The target was the ribonuclease VapC from a Chloroflexota bacterium.

Target sequence: MFGSRSRVTHFLDTNVVLRHLLNDDPAQSQAARHLFERIETGDIVVWTSELVIAEVVFVLSNKRTYNLPPGRISELLLPLIDLPNLKLAGKRLHARAFSLYISLNVDYIDAYHIALMESRGSRDMFSFDHDFDMVPGLNRHEPELPG

Starting minibinder sequence: NDSDVQDLLELAYNQNYLAQAQRKFRKAKKAGDKDDARDFAKLIKIAKFIIQVIKTRIAEKKAAQ

Structure prediction before any mutation:
Amino acid sequence: MFGSRSRVTHFLDTNVVLRHLLNDDPAQSQAARHLFERIETGDIVVWTSELVIAEVVFVLSNKRTYNLPPGRISELLLPLIDLPNLKLAGKRLHARAFSLYISLNVDYIDAYHIALMESRGSRDMFSFDHDFDMVPGLNRHEPELPG
Amino acid sequence: NDSDVQDLLELAYNQNYLAQAQRKFRKAKKAGDKDDARDFAKLIKIAKFIIQVIKTRIAEKKAAQ
Repeated sequence: MFGSRSRVTHFLDTNVVLRHLLNDDPAQSQAARHLFERIETGDIVVWTSELVIAEVVFVLSNKRTYNLPPGRISELLLPLIDLPNLKLAGKRLHARAFSLYISLNVDYIDAYHIALMESRGSRDMFSFDHDFDMVPGLNRHEPELPG
Repeated sequence: NDSDVQDLLELAYNQNYLAQAQRKFRKAKKAGDKDDARDFAKLIKIAKFIIQVIKTRIAEKKAAQ
């Protein structure tokens, strides 16, 4: 089984990540843990979406579900994001986004947006969202009405 | 290459997710479930943002090649 297999690529869905992190379903959480052990050792290589990361954070942070603070979510997710055999665009961007998520009072997706702007050397944005006013080094501009 | 194919698959996943979230949002509004409607509205905004990130990444890769 282990011989000449170089790479097997499967998409990792939100549900599998949550079962693994939460250990909340005896059979499914055990299966998810076993899958992540295989990813860790390189027995399988998988990929996921930036959306899956954002959705996991949304579910974990939501008051109606788990209401976890940003620091706790970071402790759960960063080790997974850092796995070499989990392919994901923008791993460094996610790490910076988690740092901002912990230090600023913003939603994760806003932290990810800020991290993206930083990576491009951009400090100026058009937005009606006053939450960005609390971000050091960021200049929010409101689009003006004509006339 | 594998990175370009992965971007297109991710885009398709996100677009399907957005369509599903929009459907669930309309269902929640019709049912008067304000909490679910608010949650799906947030997921719609997240999906739309990520779709633009992916499209930009694809466009930048093409320009670099």

None of these binders was made or assayed, so every structure and binding effect described here is a prediction.

## Variant 1: positions 13, 43 and 60

With phenylalanine in place of Tyr13, valine in place of Leu43 and aspartate in place of Glu60, the binder scored far below the starting design. Tyr13, on the binder's first helix, had rested against the target's Phe11, Ser49, Leu51 and Val52 and hydrogen-bonded to its Asp13. On the second helix, Leu43 had touched target Phe58, and Glu60 had formed a salt bridge with target Arg120.

The variant could not be placed reliably on the target. It had lost a hydroxyl group and had two other side chains shortened, so no single substitution could be blamed. The starting design remained the running best.

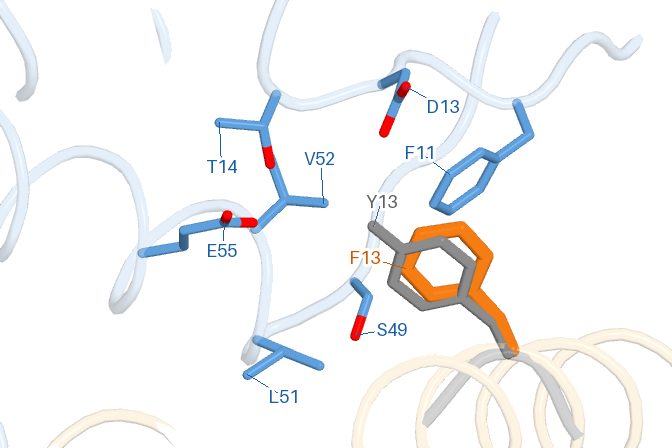
Phenylalanine (orange) in place of Tyr13 (gray), overlaid on the earlier pose, with target residues including Phe11, Asp13, Ser49, Leu51 and Val52 in blue. Only one of the repeated predictions is pictured each time, with dashes for its possible hydrogen bonds; only those that persist from model to model count as bonds in the text.

## Variant 2: position 60

Predicted affinity fell sharply with tyrosine in place of Glu60. The glutamate, near the end of the second helix, had paired with target Arg120, whereas the variant had no dependable binding pose. Losing the negative charge beside that arginine, adding a bulky ring, or both may have been responsible. Glu60 was retained.

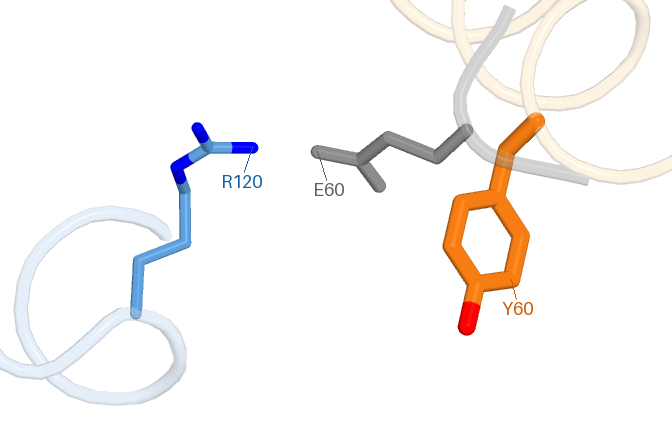
Tyrosine in place of Glu60, with target Arg120.

## Variant 3: position 46

Tyrosine in place of Ile46 scored level with the running best. From the middle of the second helix, the isoleucine had packed against target Ile109. Tyrosine kept that contact, reached the target's Ala54, Phe58 and Asp107, and hydrogen-bonded to the aspartate. Meanwhile, target Leu51 gained a contact with binder Ala47 and lost one with binder Tyr13. The site evidently had room for a ring, but the added contacts brought no predicted benefit, and the substitution was not kept.

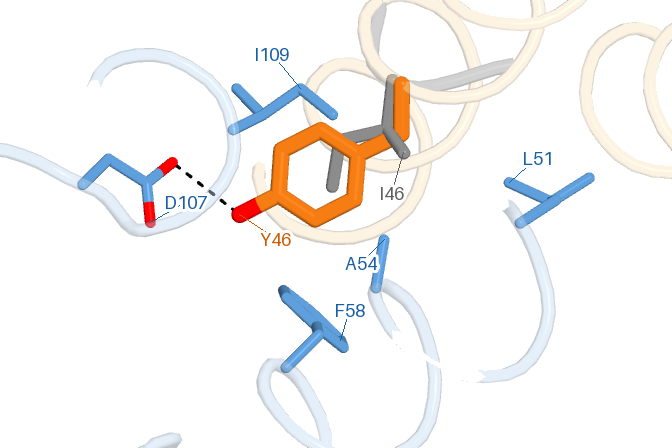
Tyrosine in place of Ile46, with the target's Leu51, Ala54, Phe58, Asp107 and Ile109.

## Variant 4: position 14

Tryptophan in place of Asn14 was computed to be strongly unfavorable. This first-helix asparagine had hydrogen-bonded to target Ser49 and lain against target Leu51. No convincing complex emerged with tryptophan, perhaps because the indole was too large for the space between the helix and the target. The starting design was still the running best.

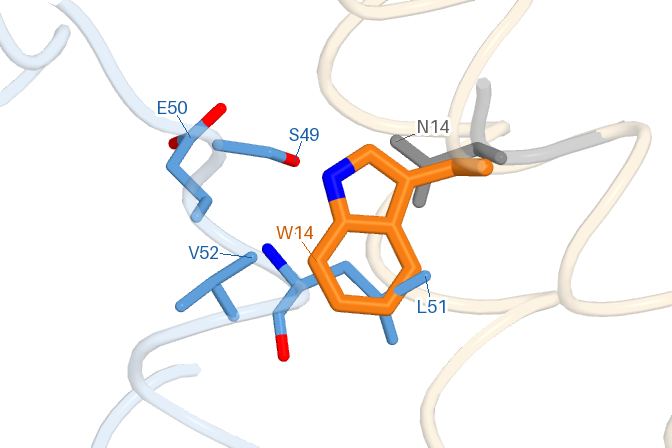
Tryptophan in place of Asn14, overlaid on the earlier pose beside the target's Ser49, Glu50, Leu51 and Val52.

## Variant 5: positions 2, 9 and 14

With glutamate in place of Asp2, methionine in place of Leu9 and isoleucine in place of Asn14, the binder scored above the running best. All three positions lay on the first helix. Position 2 made no lasting contact in either form, and Met9 leaned on target Trp47 as the leucine had. Ile14 gave up the hydrogen bond to target Ser49 but stayed against target Leu51. Elsewhere, binder Ile50 lost touch with target Tyr112.

A plausible reading was that a moderately sized nonpolar side chain suited the target's leucine better than an amide did, although the gain could not be assigned to any one substitution. All three were carried forward in the new running best.

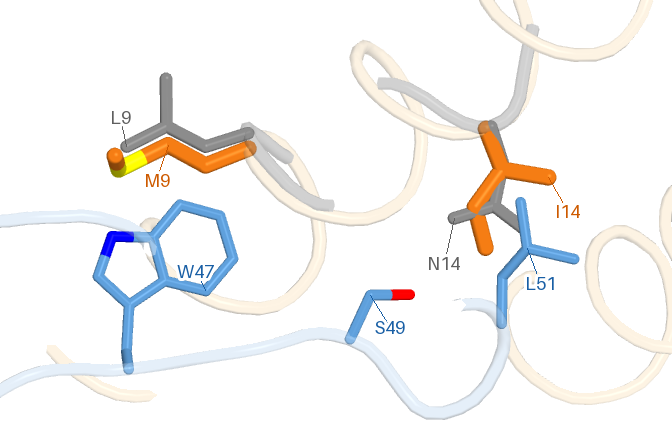
Isoleucine in place of Asn14 and methionine in place of Leu9, with the target's Trp47, Ser49 and Leu51.

## Variant 6: positions 2, 13 and 53

Histidine in place of Glu2, arginine in place of Tyr13 and alanine in place of Val53 together made predicted affinity fall steeply. Glu2 had had no stable partner, and Val53, on the second helix, had only grazed the target's Glu50, Tyr112 and Leu116. Tyr13 had covered the largely nonpolar patch formed by the target's Phe11, Ser49, Leu51 and Val52. Putting a charge on that patch was a likely cause, but with three changes and no reliable pose, this remained an inference. The variant was discarded.

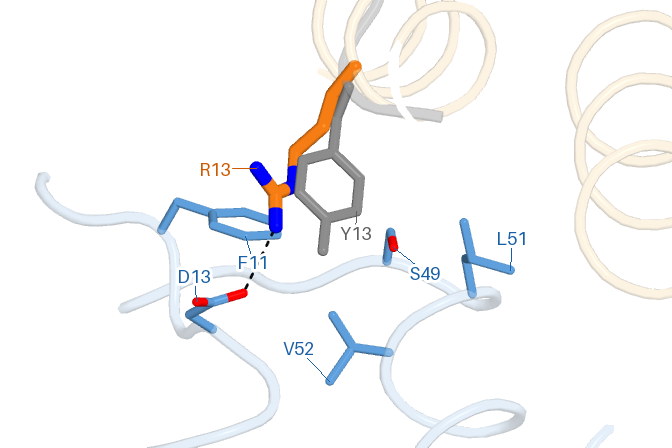
Arginine in place of Tyr13, with the target's Phe11, Asp13, Ser49, Leu51 and Val52.

## Variant 7: position 5

Glutamate in place of Val5 was computed to be neutral. Neither side chain made steady contact with the target from this spot early in the first helix, which probably explained why a new charge mattered so little. The running best kept its valine.

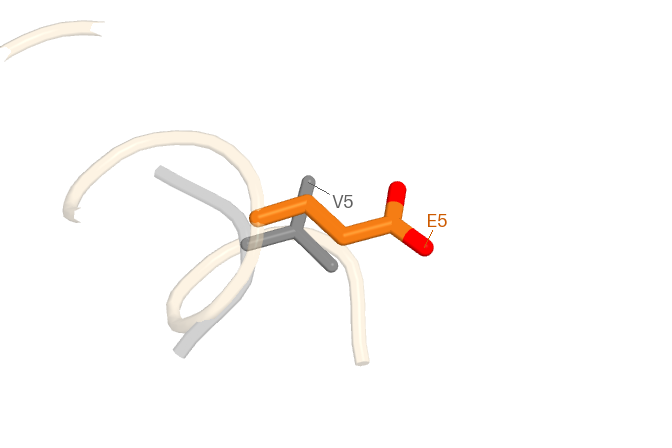
Glutamate in place of Val5, with no target residue near enough to be shown.

## Variant 8: positions 17, 45 and 60

A variant carrying tryptophan in place of Tyr17, arginine in place of Lys45 and glutamine in place of Glu60 scored far below the running best. On the first helix, Tyr17 had packed against the target's Leu51 and Glu55 and hydrogen-bonded to the latter. On the second, Lys45 and Glu60 had formed salt bridges with target Asp129 and Arg120, respectively.

The new contacts could not be read because the pose was uncertain. Tryptophan lacked the tyrosine's hydroxyl, glutamine lacked the glutamate's charge, and arginine presented its charge in a different shape. Any of these might have contributed, and none was kept.

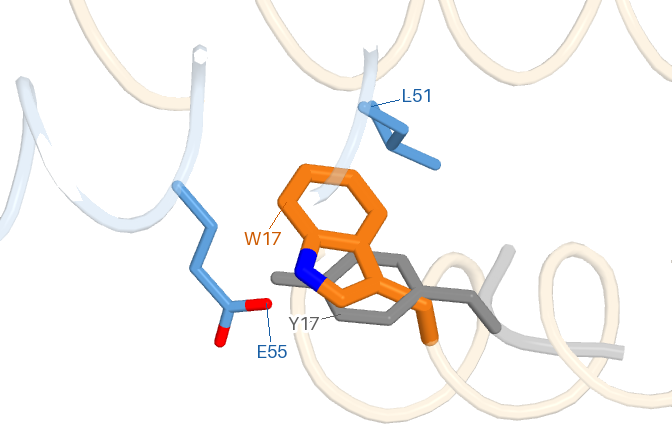
Tryptophan in place of Tyr17, with the target's Leu51 and Glu55.

## Variant 9: position 47

Lysine in place of Ala47 was computed to be highly unfavorable. The alanine, on the binder's second helix, had just brushed target Leu51, and the lysine variant found no trustworthy pose. Such a light contact did not necessarily mean there was room to spare: a long side chain may have crowded the interface, here with the added cost of a charge beside a leucine. Alanine stayed.

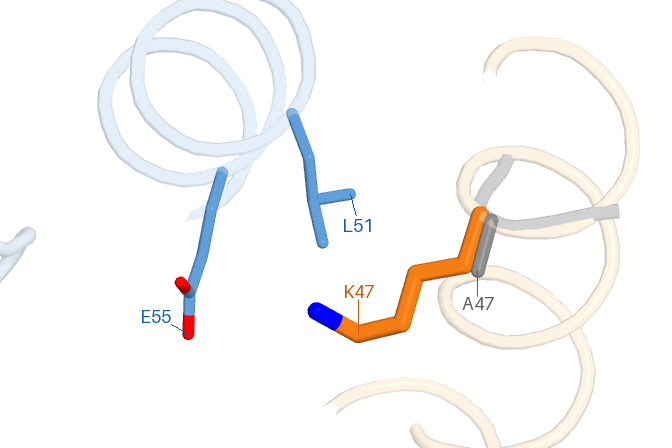
Lysine in place of Ala47, overlaid on the earlier pose near the target's Leu51 and Glu55.

## Variant 10: positions 14, 17 and 35

With threonine in place of Ile14, leucine in place of Tyr17 and glutamate in place of Asp35, predicted affinity fell a long way. Ile14 and Tyr17 had both touched target Leu51, with the tyrosine also hydrogen-bonding to target Glu55. Asp35, early in the second helix, had met target Arg64. The variant could not be positioned with confidence. Shrinking two neighbors of the target's leucine at once, and removing the tyrosine's hydroxyl, may have loosened the first helix, though the three effects could not be separated. The running best was unchanged.

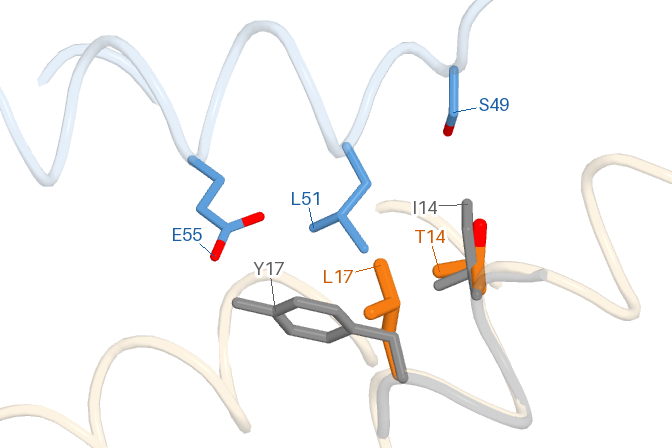
Leucine in place of Tyr17 and threonine in place of Ile14, overlaid on the earlier pose with the target's Ser49, Leu51 and Glu55.

## Variant 11: position 35

Predicted affinity held steady with lysine in place of Asp35. Both residues lay against target Arg64 and hydrogen-bonded to it through the backbone. Reversing a charge next to an arginine might have seemed costly, but a backbone bond needs no particular side chain, which may have been why lysine was tolerated. It was not carried forward.

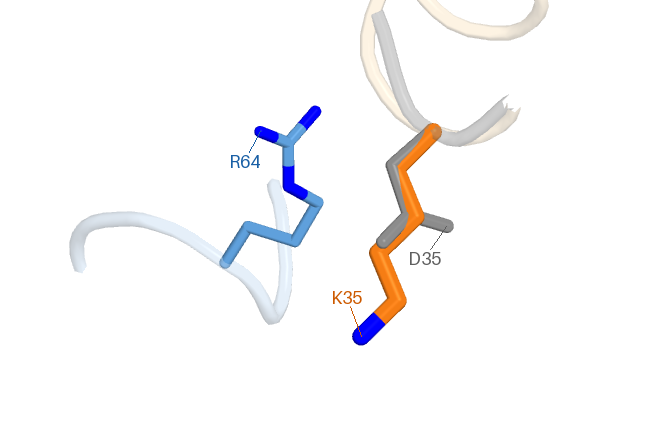
Lysine in place of Asp35, with target Arg64.

## Variant 12: position 60

Aspartate in place of Glu60 scored about the same as the running best and was not adopted. Although one methylene shorter, it preserved the salt bridge to target Arg120. Set beside the tyrosine result, this suggested that an acidic group mattered more here than its exact reach. It also pointed to the other two substitutions as the likelier trouble in variant 1, though that variant had a different parent.

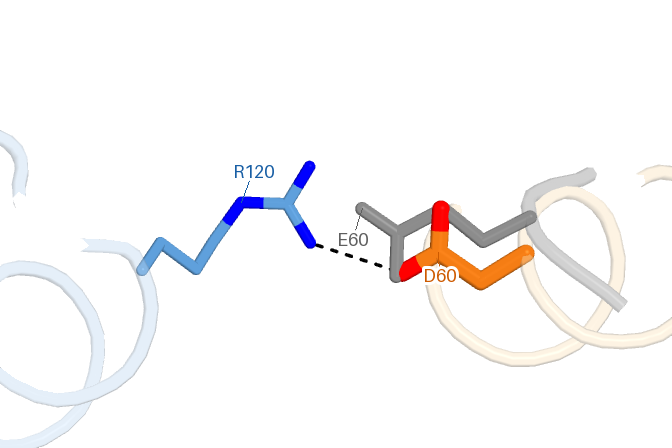
Aspartate in place of Glu60, with target Arg120.

## Variant 13: positions 2, 14 and 36

The combination of glutamine in place of Glu2, glutamate in place of Ile14 and tyrosine in place of Asp36 was computed to be very unfavorable. Glu2 had made no regular contact, Ile14 had sat against target Leu51, and Asp36, on the second helix, had formed a salt bridge with target Arg64. No reliable complex was obtained. A carboxylate at position 14 would have been a poor match for the target's leucine and its nearby Glu50, but this substitution was not examined alone. All three were dropped.

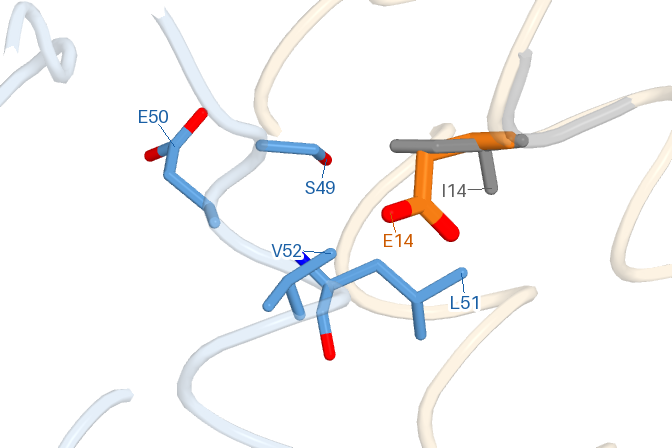
Glutamate in place of Ile14, overlaid on the earlier pose with the target's Ser49, Glu50, Leu51 and Val52.

## Variant 14: position 35

Leucine in place of Asp35 left predicted affinity essentially unchanged. The leucine still rested on target Arg64, but the backbone hydrogen bond was gone. Acidic, basic and nonpolar residues had now fared alike here, so neither the charge nor that bond appeared to contribute much. The running best kept Asp35.

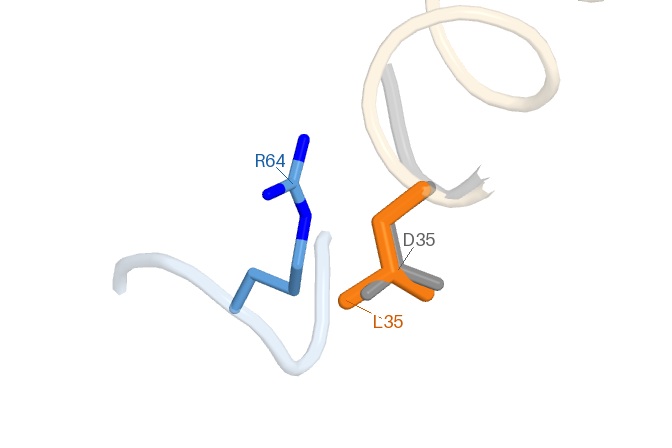
Leucine in place of Asp35, with target Arg64.

## Variant 15: position 43

With isoleucine in place of Leu43, the binder scored far below the running best. Both isomers packed against target Phe58, so the contacts did not explain the loss. Isoleucine branches closer to the backbone and may have fitted this part of the second helix less well. The valine in variant 1 shared that branching, although it came with other changes. Leucine was retained.

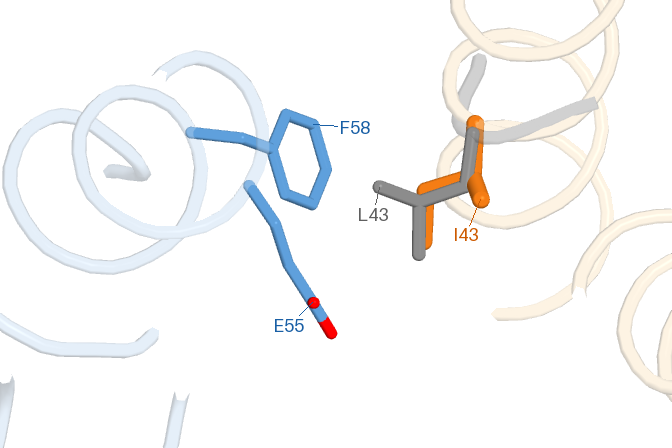
Isoleucine in place of Leu43, with the target's Glu55 and Phe58.

## Variant 16: position 36

Proline in place of Asp36 was computed to be neither favorable nor unfavorable. The aspartate's salt bridge to target Arg64 disappeared and proline made no lasting contact, but the binder's neighboring Asp35 formed a bridge to the same arginine. That exchange may have offset the loss, and proline is generally easier to accommodate near the start of a helix than in its middle. The substitution was not kept.

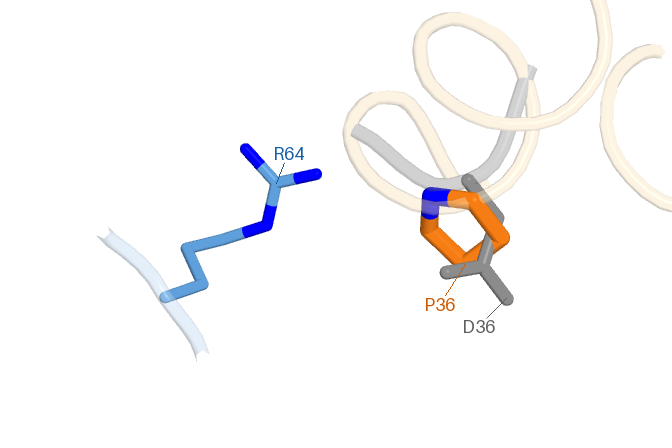
Proline in place of Asp36, with target Arg64.

## Variant 17: position 50

With phenylalanine in place of Ile50, predicted affinity rose. From the binder's second helix, the isoleucine had touched the target's Glu50, Leu51 and Ile109. Phenylalanine held those contacts and extended to the target's Ala54 and Tyr112, the latter a partner this position had lost in variant 5. The larger, flat ring probably filled this mostly nonpolar hollow more completely. As the only substitution, it could be credited with the gain, and the variant became the running best.

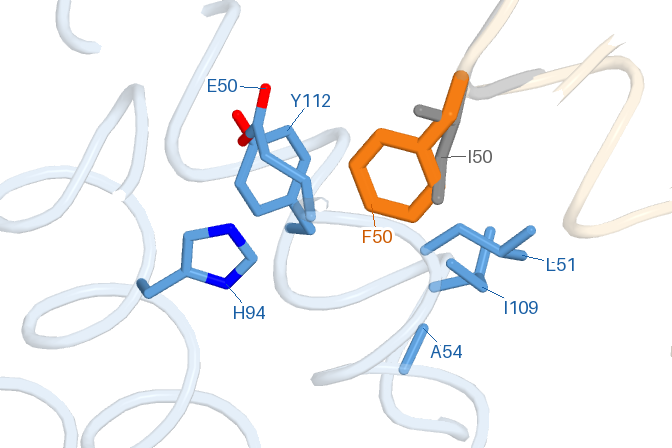
Phenylalanine in place of Ile50, with the target's Glu50, Leu51, Ala54, His94, Ile109 and Tyr112.

## Variant 18: position 44

Valine in place of Ile44 scored on a par with the new running best. Neither residue engaged the target steadily from this second-helix position, and the binder apparently tolerated the loss of one carbon there. Ile44 stayed.

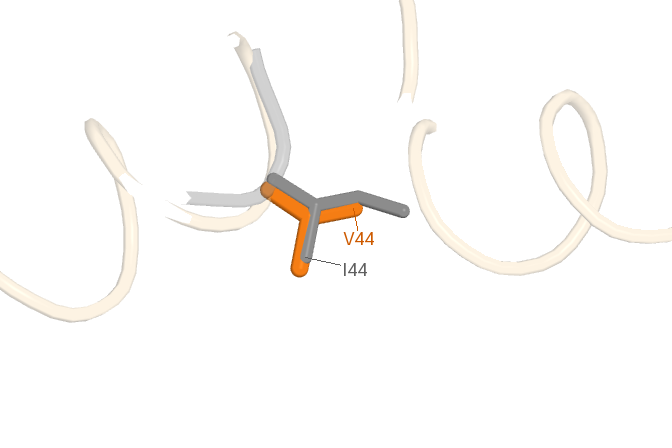
Valine in place of Ile44, with no target residue close enough to be drawn.

## Variant 19: position 47

Methionine in place of Ala47 was computed to be strongly unfavorable and was rejected. Where alanine had only skimmed target Leu51, methionine packed against it. However, the binder's Gln6 and Glu10 lost their packing against target Trp47, and its Tyr13 lost contact with target Leu51. The longer side chain seemed to have gained its own contact by displacing the first helix. Since both lysine and the uncharged methionine fared badly here, size was the likely common cause.

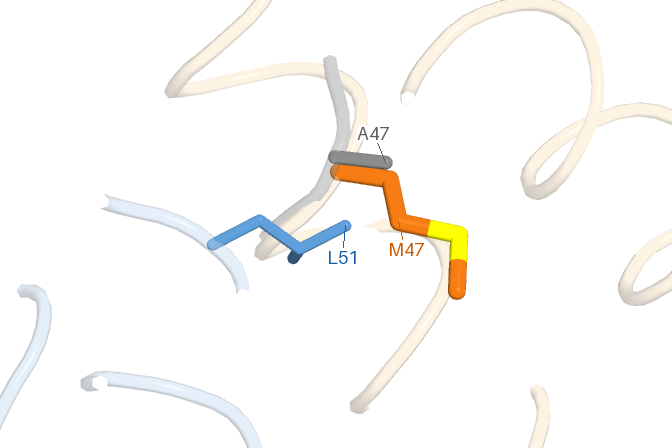
Methionine in place of Ala47, with target Leu51.

## The resulting design

The best design overall was variant 17, which scored far above the starting binder. It carried glutamate in place of Asp2, methionine in place of Leu9, isoleucine in place of Asn14 and phenylalanine in place of Ile50, and its interface was predicted with confidence.

Final sequence: NESDVQDLMELAYIQNYLAQAQRKFRKAKKAGDKDDARDFAKLIKIAKFFIQVIKTRIAEKKAAQ

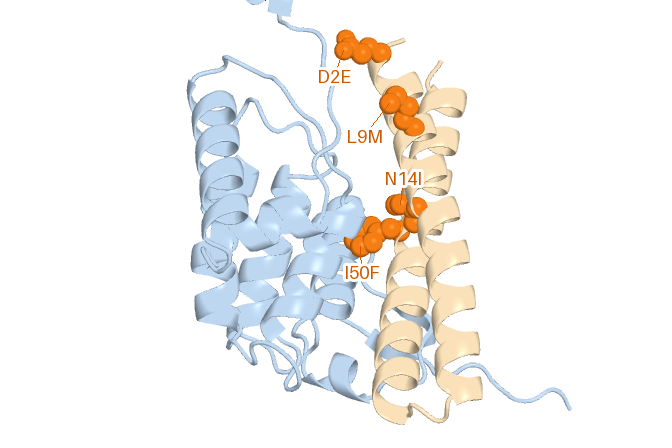
The final complex, with the target in pale blue, the binder in pale orange and the side chains that differ from the start as orange spheres.

## What the predictions favored

The predictions favored two helices covering a nonpolar surface around the target's Leu51 and Ile109. On the binder's first helix, Tyr13, Ile14 and Tyr17 gathered around that leucine, with Tyr17 also hydrogen-bonding to target Glu55, while Gln6, Met9 and Glu10 lay against target Trp47. Tyrosines at 13 and 17 and a medium-sized nonpolar residue at 14 were the best-supported choices, although most of that evidence came from combined substitutions.

On the second helix, the clearest preferences were for phenylalanine over isoleucine at 50, leucine over isoleucine at 43 against target Phe58, and a small alanine at 47. Binder Ile46 and Phe49 added nonpolar cover over target Ile109, and position 46 also accepted tyrosine. Charged residues flanked this core: binder Asp39 and Arg57, neither of them varied, paired with target Arg64 and Glu50, respectively, and either acidic residue served at position 60 opposite target Arg120. Binder positions 5, 35, 36 and 44 were indifferent to the substitutions tried on their own.

The changes to avoid, according to the predictions, were long side chains at 47, tryptophan at 14, isoleucine at 43 and tyrosine in place of the acid at 60. Less certainly, they also argued against a charge at 13 or 14, where the binder faced the target's nonpolar patch.